# Mutating a nanobody against a DsrE family protein

The target is a DsrE family protein from Xanthomonadales: MIMRVSVMVLGAPAESSASRLALAVLEAAWAAGAELDTVFLYHKGTYAALNRARQNDEWRRWSQLASAAGLRCVVCRTAWLSQMGAAATEIVPPFRLGGLADWLGACERSDRVLRFGSLS

The starting nanobody, numbered sequentially rather than by an antibody scheme, is: QVQLVESGGGLVQAGASLRLSCAASGSISSSNIYRMGWYRQAPGKQRELVAAITRDGGRINYADSVKGRFTISRDRAKNMVYLQMNSLKPEDTAVYYCNFWYLAGGRLDYSWGQGTQVTVSS

Co-folded model of the target and the binder:
């Protein structure tokens, strides 16, 4: 069986290590021969997709996994709108808006599902 | 950072074959190179995976569009990866890039080549 991995990220890059740990795990998994399916940014994890985060090393790393491994970088629409307000609706590659249906699909396709971060 | 050099691109007619090569230069042990791949990017399109292979050859991936026509292989002793491209179609026209993921200084890193142009005329 080919190992397929998805992750959920709950914590903001500036406030926790959640996204850094998720990146490290996904990068190692890809290098070891795993397939990558989805990173789902939820709650404050959506902050990774802010325009001001584009200068962040983590943005480059998400982009590399998307291009090299086909990783789907999904930002929860409800969480995004709740955190950013209606005026800040633009999402740019590698990120796209999605919902819990995308996450459920990722879980169905994946052999390992991991969550990083807490709600605090 | 490991430098990667692609070669073997060119202009060919539909139905022809080309063999791309990618060499890792610099001081890196073959045991520290974990995954190698070929990618392509056509004008106005996103870069896409064409084929990838693990260090020991235990996992090989192909894009659906190239299955049965392209073969990825490696020379472990020389830190080289190859892409044999048969039955080329105009849709295969793109800049082809190689990408290596490797361990250097206890850290996982990656490098992209500069690319080699493949043009397939009808």
């Amino acid at each position: 069986m080919i190992m397929r991995v998805s992750v959920m990220v709950l914590g903001a890059p500036a406030e926790s290590s959640a996204s850094r740990l998720a990146l490290a795990v996904l990068e190692a998994a890809w290098a070891a021969g795993a397939e990558l399916d989805t990173v789902f940014l939820y709650h404050k994890g959506t902050y990774a997709a802010l325009n001001r985060a584009r200068q962040n090393d983590e943005w480059r790393r998400w982009s590399q996994l998307a291009s090299a491994a086909g990783l789907r970088c999904v930002v929860c629409r409800t969480a995004w709108l709740s955190q950013m307000g209606a005026a800040a609706t633009e999402i740019v590659p590698p990120f796209r808006l999605g919902g819990l249906a995308d996450w459920l699909g990722a879980c169905e396709r994946s052999d390992r599902v991991l969550r990083f971060g807490s709600l605090s | 950072q490991v430098q990667l050099v692609e070669s073997g691109g060119g202009l060919v007619q539909a139905g022809a074959s080309l063999r791309l090569s990618c060499a890792a230069s610099g001081s890196i042990s073959s045991s520290n190179i974990y995954r190698m791949g070929w990618y392509r990017q056509a004008p106005g399109k996103q870069r896409e995976l064409v084929a990838a292979i693990t260090r020991d050859g235990g996992r090989i991936n192909y894009a659906d569009s190239v299955k049965g026509r392209f073969t990825i292989s490696r020379d472990r002793a020389k830190n080289m990866v190859y892409l044999q491209m048969n039955s080329l179609k105009p849709e295969d026209t793109a800049v082809y890039y190689c990408n290596f993921w490797y361990l250097a200084g206890g850290r996982l890193d990656y490098s992209w080549g500069q690319g080699t142009q493949v043009t397939v005329s009808s």

All structures and binding effects here are computed, and none is measured.

## Arg35Gly, Arg59Gly and Leu108Thr

For Arg35Gly, Arg59Gly and Leu108Thr together, predicted binding is far lower. In the starting binder, Arg35 in CDR1 hydrogen-bonds to the backbone of target Trp30 and Ala34, Arg59 in CDR2 rests against target Ile2, and Leu108 in CDR3 covers target Glu27 and Ala31. The variant cannot be placed reliably on the target, and no single mutation can be blamed. The starting sequence remains the working design.

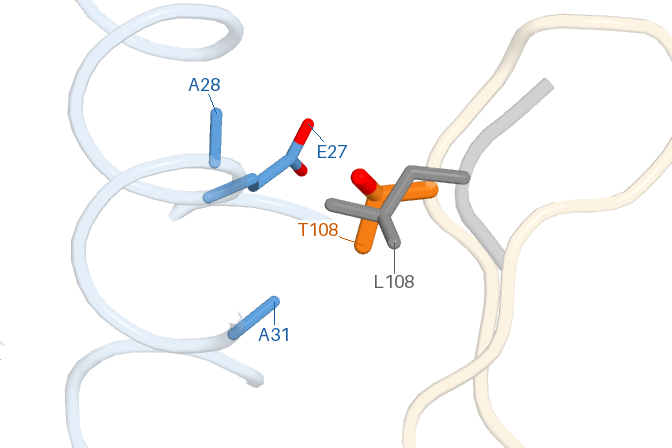
Leu108Thr is overlaid on the earlier pose, with the old side chain gray, the new one orange, and target Glu27, Ala28 and Ala31 blue. Only one of the repeated predictions is pictured each time, with dashes for its possible hydrogen bonds; the description keeps to bonds found in a majority of the models.

## Arg35Tyr

Binding after Arg35Tyr is predicted to be far weaker, and the mutation is dropped. Besides its hydrogen bonds, the binder's arginine lies along target Trp30, Ala31 and Gly33, where a helix gives way to a loop. With tyrosine, no dependable complex emerges. A stiff ring probably cannot replace a flexible side chain that donates hydrogen bonds to backbone carbonyls.

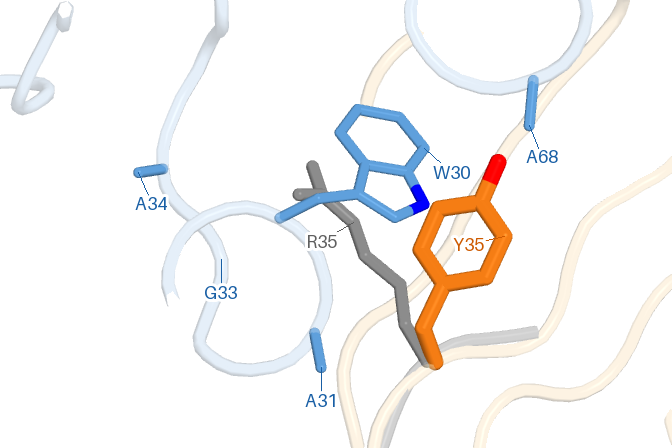
Arg35Tyr is overlaid on the earlier pose beside target Trp30, Ala31, Gly33 and Ala34.

## Arg59Tyr

Once Arg59Tyr is introduced, the binder is expected to hold the target more loosely. This CDR2 side chain trades its contact with target Ile2 for one with Gly33. The ring may fit this edge of the site less well than a flexible chain does, and the working design keeps arginine.

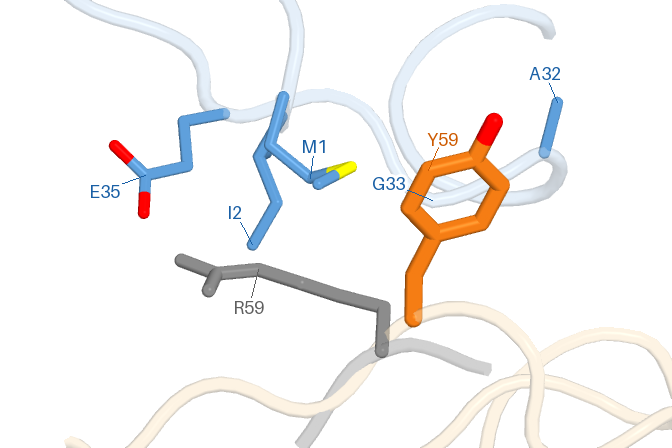
Arg59Tyr is shown with target Ile2, Ala32, Gly33 and Glu35.

## Arg59Phe, Asn99Tyr and Tyr110Phe

If the binder carries Arg59Phe, Asn99Tyr and Tyr110Phe, it is predicted to bind less strongly. Binder residue 59 moves from target Ile2 to Ala32 and Gly33. In CDR3, Tyr99 meets target Trp30, whereas the asparagine only grazes target Ala68. Phe110 lies against target Gln64 and Ala68 but has no hydroxyl to bond with target Arg60.

Elsewhere, binder Asn61 gains target Ile2 and binder Trp101 takes over target Ala31 from Arg35 and Leu108. Binder Trp112 loses its hydrogen bond to target Gln64, and binder Arg107 nears the like-charged target Arg60. The new packing may not repay these polar costs, and the set is dropped.

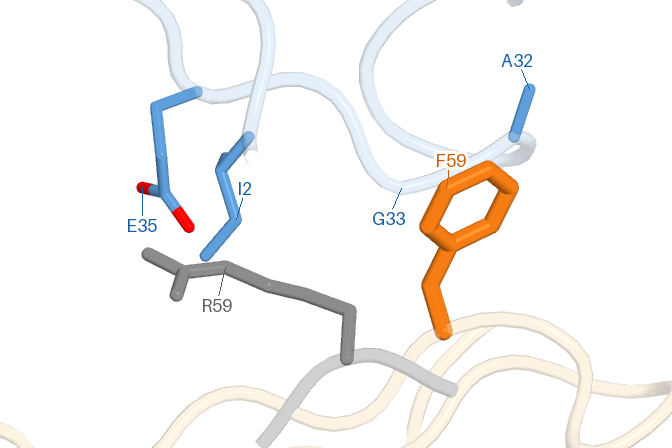
Arg59Phe is shown with target Ile2, Ala32, Gly33 and Glu35.

## Tyr34Ser

If Tyr34Ser is engineered into CDR1, the target is expected to find the binder a looser partner. Both side chains touch target Ala31, so the contacts alone do not explain the drop. The working design is unchanged.

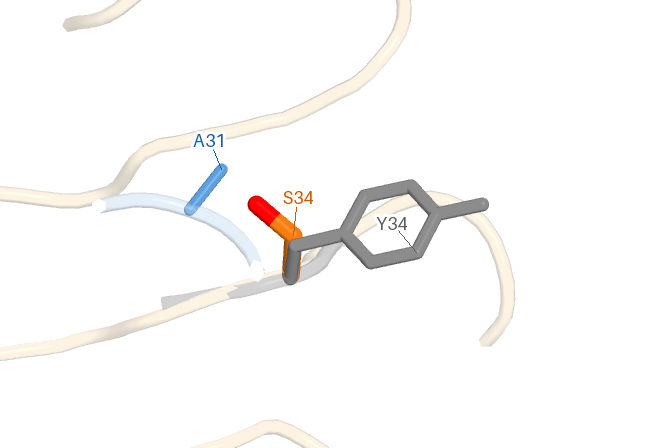
Tyr34Ser is shown next to target Ala31.

## Tyr34Ile, Arg35Met and Trp101Leu

For Tyr34Ile, Arg35Met and Trp101Leu, computed binding is far lower, and the set is discarded. In the working design, Tyr34 touches target Ala31, while Trp101 in CDR3 spans target Glu27, Trp30 and Ala68. The variant has no trustworthy bound structure. Methionine lacks arginine's hydrogen-bond donors and leucine is much smaller than tryptophan, so either could contribute.

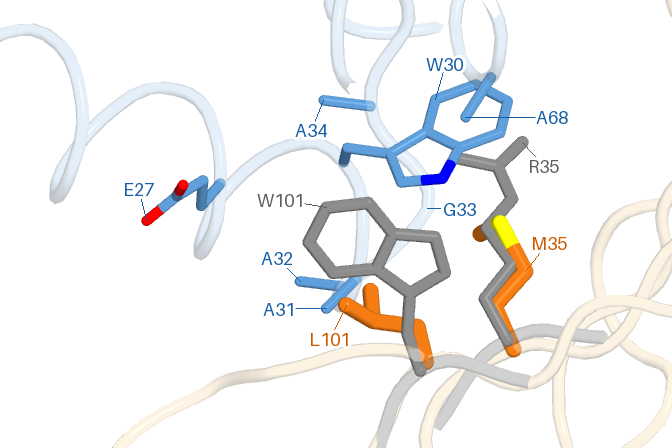
Arg35Met and Trp101Leu are overlaid on the earlier pose near target Glu27, Trp30, Ala31 and Ala68.

## Trp101Lys

Binding after Trp101Lys alone is far weaker in the prediction, with no convincing placement on the target. The binder's indole ring bridges two target helices across a largely nonpolar patch. A thin, charged lysine presumably covers that patch poorly, even with target Glu27 nearby, so Trp101 stays.

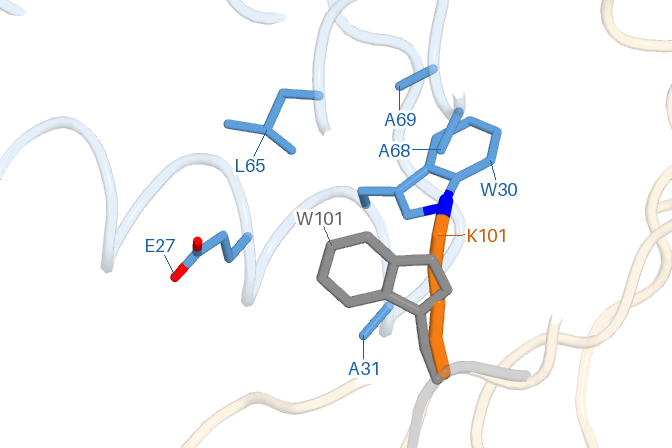
Trp101Lys is overlaid on the earlier pose among target Glu27, Trp30, Leu65 and Ala68.

## Arg35Met, Arg59His and Tyr110Asn

Once Arg35Met, Arg59His and Tyr110Asn are in place, the binder is predicted to bind far more loosely. The original residues reach the target's Trp30 region, Ile2, and Arg60 and Gln64, respectively, but the new complex is too uncertain to read. Losing binder Arg35 is a plausible cause, though it is not isolated here. None of these mutations is kept.

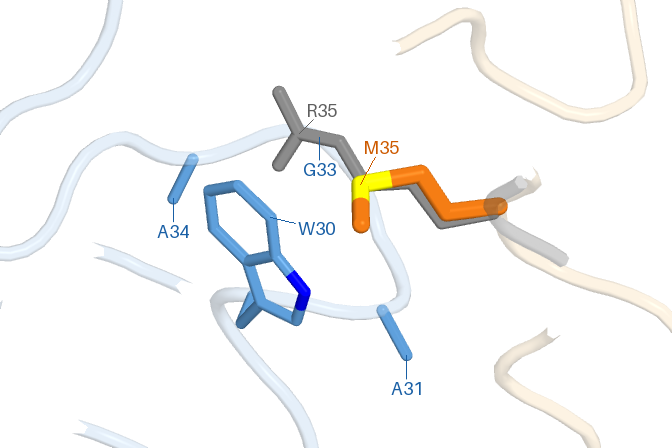
Arg35Met is overlaid on the earlier pose beside target Trp30, Ala31, Gly33 and Ala34.

## Tyr34Phe, Trp101His and Tyr110Phe

If the binder takes on Tyr34Phe, Trp101His and Tyr110Phe, it is expected to bind far less strongly. All three positions stay aromatic, yet no reliable binding arrangement results. The smaller, more polar histidine may fail to span target Trp30 and Ala68, although the missing tyrosine hydroxyls could also matter. The working design stays as it is.

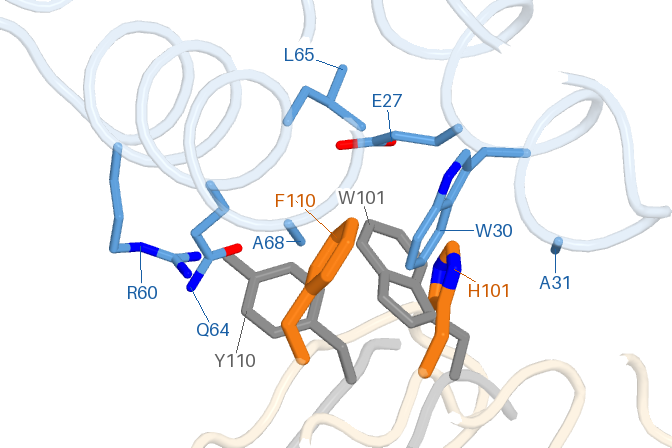
Trp101His and Tyr110Phe are shown with target Glu27, Trp30, Arg60, Gln64 and Ala68.

## Tyr110Ala

With Tyr110Ala engineered into CDR3, the target is predicted to find the binder a tighter partner. The tyrosine hydrogen-bonds to target Arg60 and leans on Gln64, whereas alanine only brushes Gln64.

The gains appear at other binder residues: Trp101 now reaches target Gln64, and Arg107 forms a salt bridge with target Asp57, though it also sits near the positive target Arg60. Binder Arg35 loses its contact with target Ala31. Removing the bulky ring may let CDR3 settle more favorably against the helix. Tyr110Ala enters the working design.

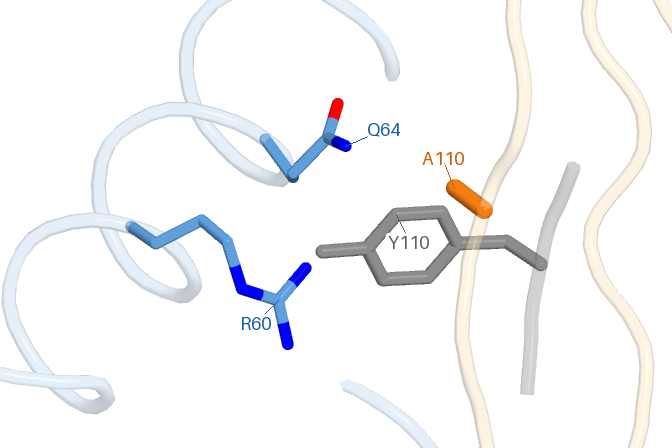
Tyr110Ala is shown with target Arg60 and Gln64.

## Arg55Gly

For Arg55Gly in CDR2, modelled binding is lower than for the new working design, and the mutation is set aside. Neither residue makes lasting contact with the target, but binder Arg59, Trp101 and Leu108 lose touch with target Ile2, Glu27 and Ala31, respectively. That suggests an indirect effect, perhaps through loop shape in this particular sequence.

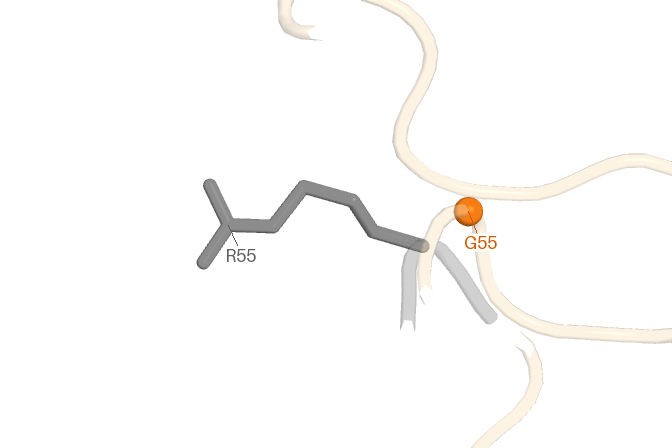
Arg55Gly is shown with no target residue near enough to draw.

## Asn32Asp, Tyr34Arg and Arg59Ile

Binding after Asn32Asp, Tyr34Arg and Arg59Ile is predicted to be stronger, and all three join the working design. In CDR1, residue 32 stays off the target, and Arg34 only skims target Ala31, where tyrosine makes fuller contact. By this stage binder Arg59 lies against target Ile2 and Gly33 and pairs with target Glu35. Isoleucine keeps the packing but gives up the salt bridge, and binder Trp101 loses target Glu27. These contacts do not account for the gain, and no one mutation can take the credit.

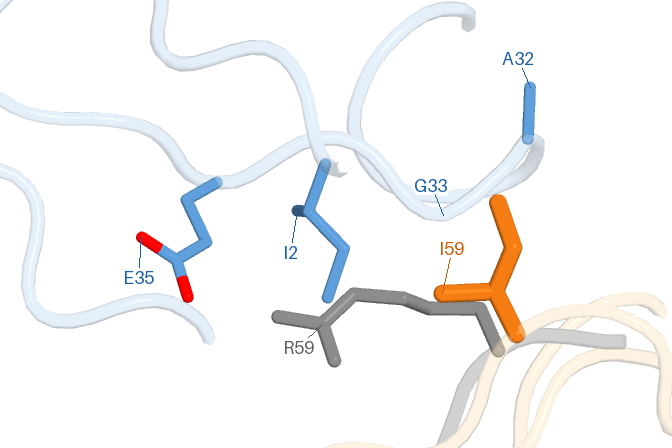
Arg59Ile is shown with target Ile2, Ala32, Gly33 and Glu35.

## Asn61Ser

Once Asn61Ser is made in CDR2, the binder is expected to bind about as before. Asparagine has only glancing contact with target Ile2 and Glu35, and serine only with Ile2, so little seems to be at stake. The working design does not change.

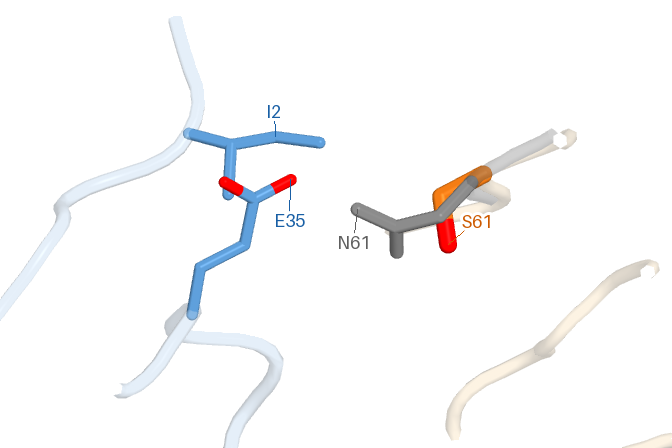
Asn61Ser is shown with target Ile2 and Glu35.

## Thr54Gly, Arg55Gly and Asn61Ser

If CDR2 receives Thr54Gly, Arg55Gly and Asn61Ser together, the binder is predicted to bind more strongly. None of the new residues holds a stable contact, so the light touches of Thr54 on target Ala31 to Gly33, and of Asn61 on target Ile2 and Glu35, disappear. Binder Ile60 now meets target Gly33, and Trp101 regains target Glu27. Meanwhile binder Arg35 lets go of target Gly33 and the Ala34 backbone, and binder Ile59 leaves target Ile2.

Alone, in earlier backgrounds, Arg55Gly is unfavorable and Asn61Ser neutral, so context appears to matter. Adjacent glycines may allow a different loop shape, but Thr54Gly is never tested by itself. All three are carried forward.

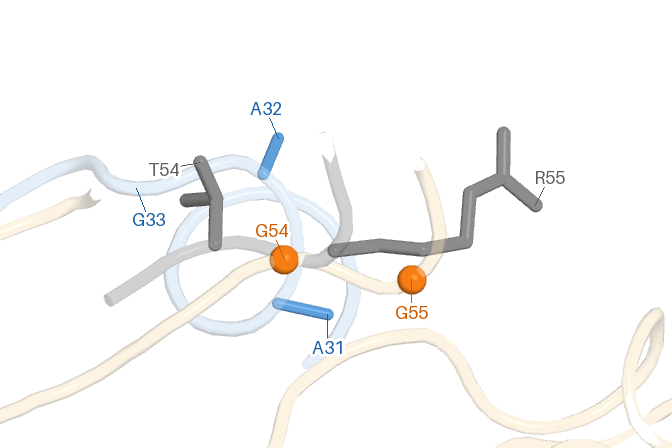
Thr54Gly and Arg55Gly are shown with target Ala31, Ala32 and Gly33.

## Arg34His, Ile60Arg and Asp109Gly

For Arg34His, Ile60Arg and Asp109Gly, predicted binding is far lower. Binder His34 sits more fully on target Ala31, but the arginine replacing Ile60 leaves target Gly33 and only grazes Ile2. In CDR3, glycine removes the salt bridge from Asp109 to target Arg60.

The binder shifts, restoring the contacts that Arg35 and Ile59 gave up in the previous variant, while Arg35 loses target Ala31 and Trp101 loses target Glu27 and Leu65. The broken charge pair and poorer tryptophan seating are plausible causes. The set is not kept.

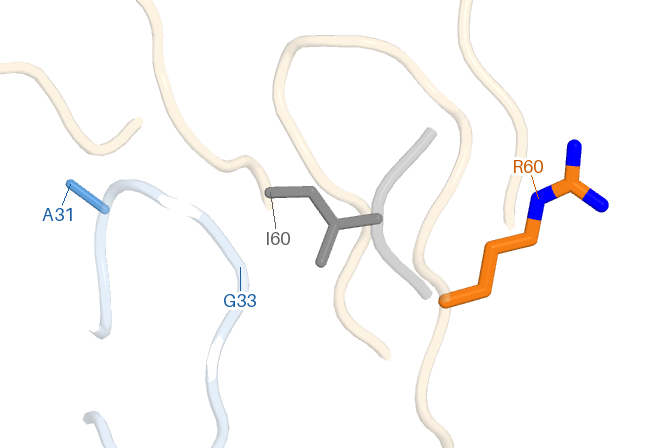
Ile60Arg is shown with target Ala31 and Gly33.

## Arg34Leu, Asp109Gln and Ala110Thr

Binding after Arg34Leu, Asp109Gln and Ala110Thr is computed to be far weaker. Binder Leu34 makes fuller contact with target Ala31, but neutral Gln109 no longer pairs with target Arg60. Thr110 presses against target Gln64 in place of alanine's backbone hydrogen bond.

Binder Arg35 and Ile59 again recover their older contacts, while Ile60 loses target Gly33, Trp101 loses target Gln64, and Arg107 loses its salt bridge to target Asp57. Lost charge pairing and crowding at position 110 could both contribute, and the working design stands.

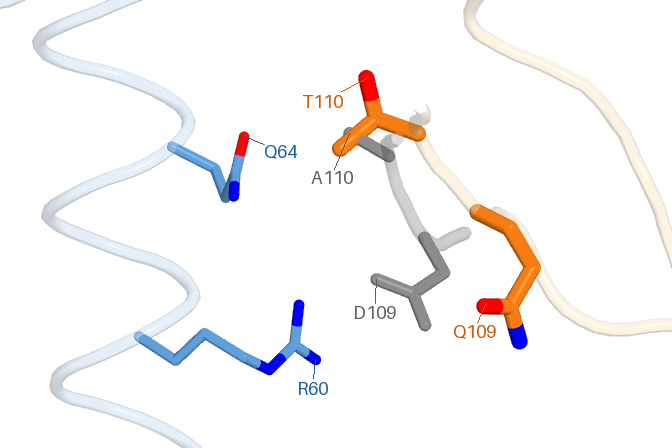
Ala110Thr and Asp109Gln are shown with target Arg60 and Gln64.

## The final design

The best design overall carries Asn32Asp, Tyr34Arg, Thr54Gly, Arg55Gly, Arg59Ile, Asn61Ser and Tyr110Ala. It is predicted to bind far better than the starting nanobody, with a confidently modelled interface.

Its sequence is: QVQLVESGGGLVQAGASLRLSCAASGSISSSDIRRMGWYRQAPGKQRELVAAIGGDGGIISYADSVKGRFTISRDRAKNMVYLQMNSLKPEDTAVYYCNFWYLAGGRLDASWGQGTQVTVSS

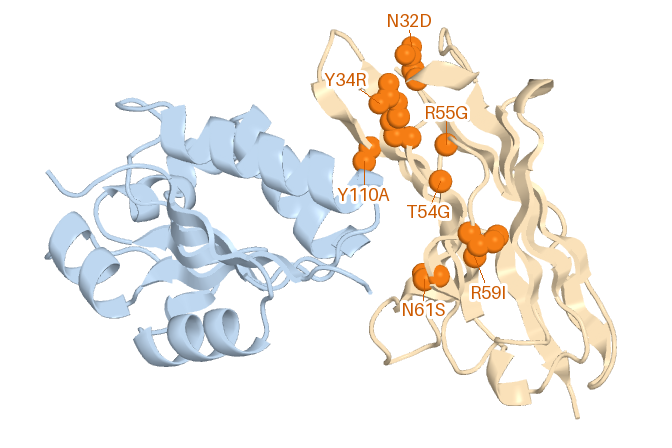
The final complex is shown with the target pale blue, the binder pale orange, and side chains that differ from the start as orange spheres.

## What this target wants from a binder

The predictions favor a broad aromatic side chain at binder position 101, where tryptophan covers target Glu27, Trp30, Gln64, Leu65 and Ala68. They also favor arginine at 35, hydrogen-bonded to the backbone of target Trp30. Every variant replacing either residue fares far worse. Around them, binder Leu108 covers target Glu27 and Ala31, and Ile60 meets target Gly33. Framework Tyr39 and Trp112, which are never mutated, hydrogen-bond to the target's Ala68 backbone and Gln64.

In CDR3, the predictions favor complementary charges, with Arg107 facing target Asp57 and Asp109 facing target Arg60, although Asp109 is only changed alongside other residues. A small residue suits binder position 110, whose backbone bonds to target Gln64. In CDR2, glycines at 54 and 55 and isoleucine at 59 are supported only as parts of combinations.

The changes to avoid, on these predictions, are replacing binder Arg35 or Trp101, putting serine at 34 or an aromatic ring at 59, and probably removing the negative charge at 109.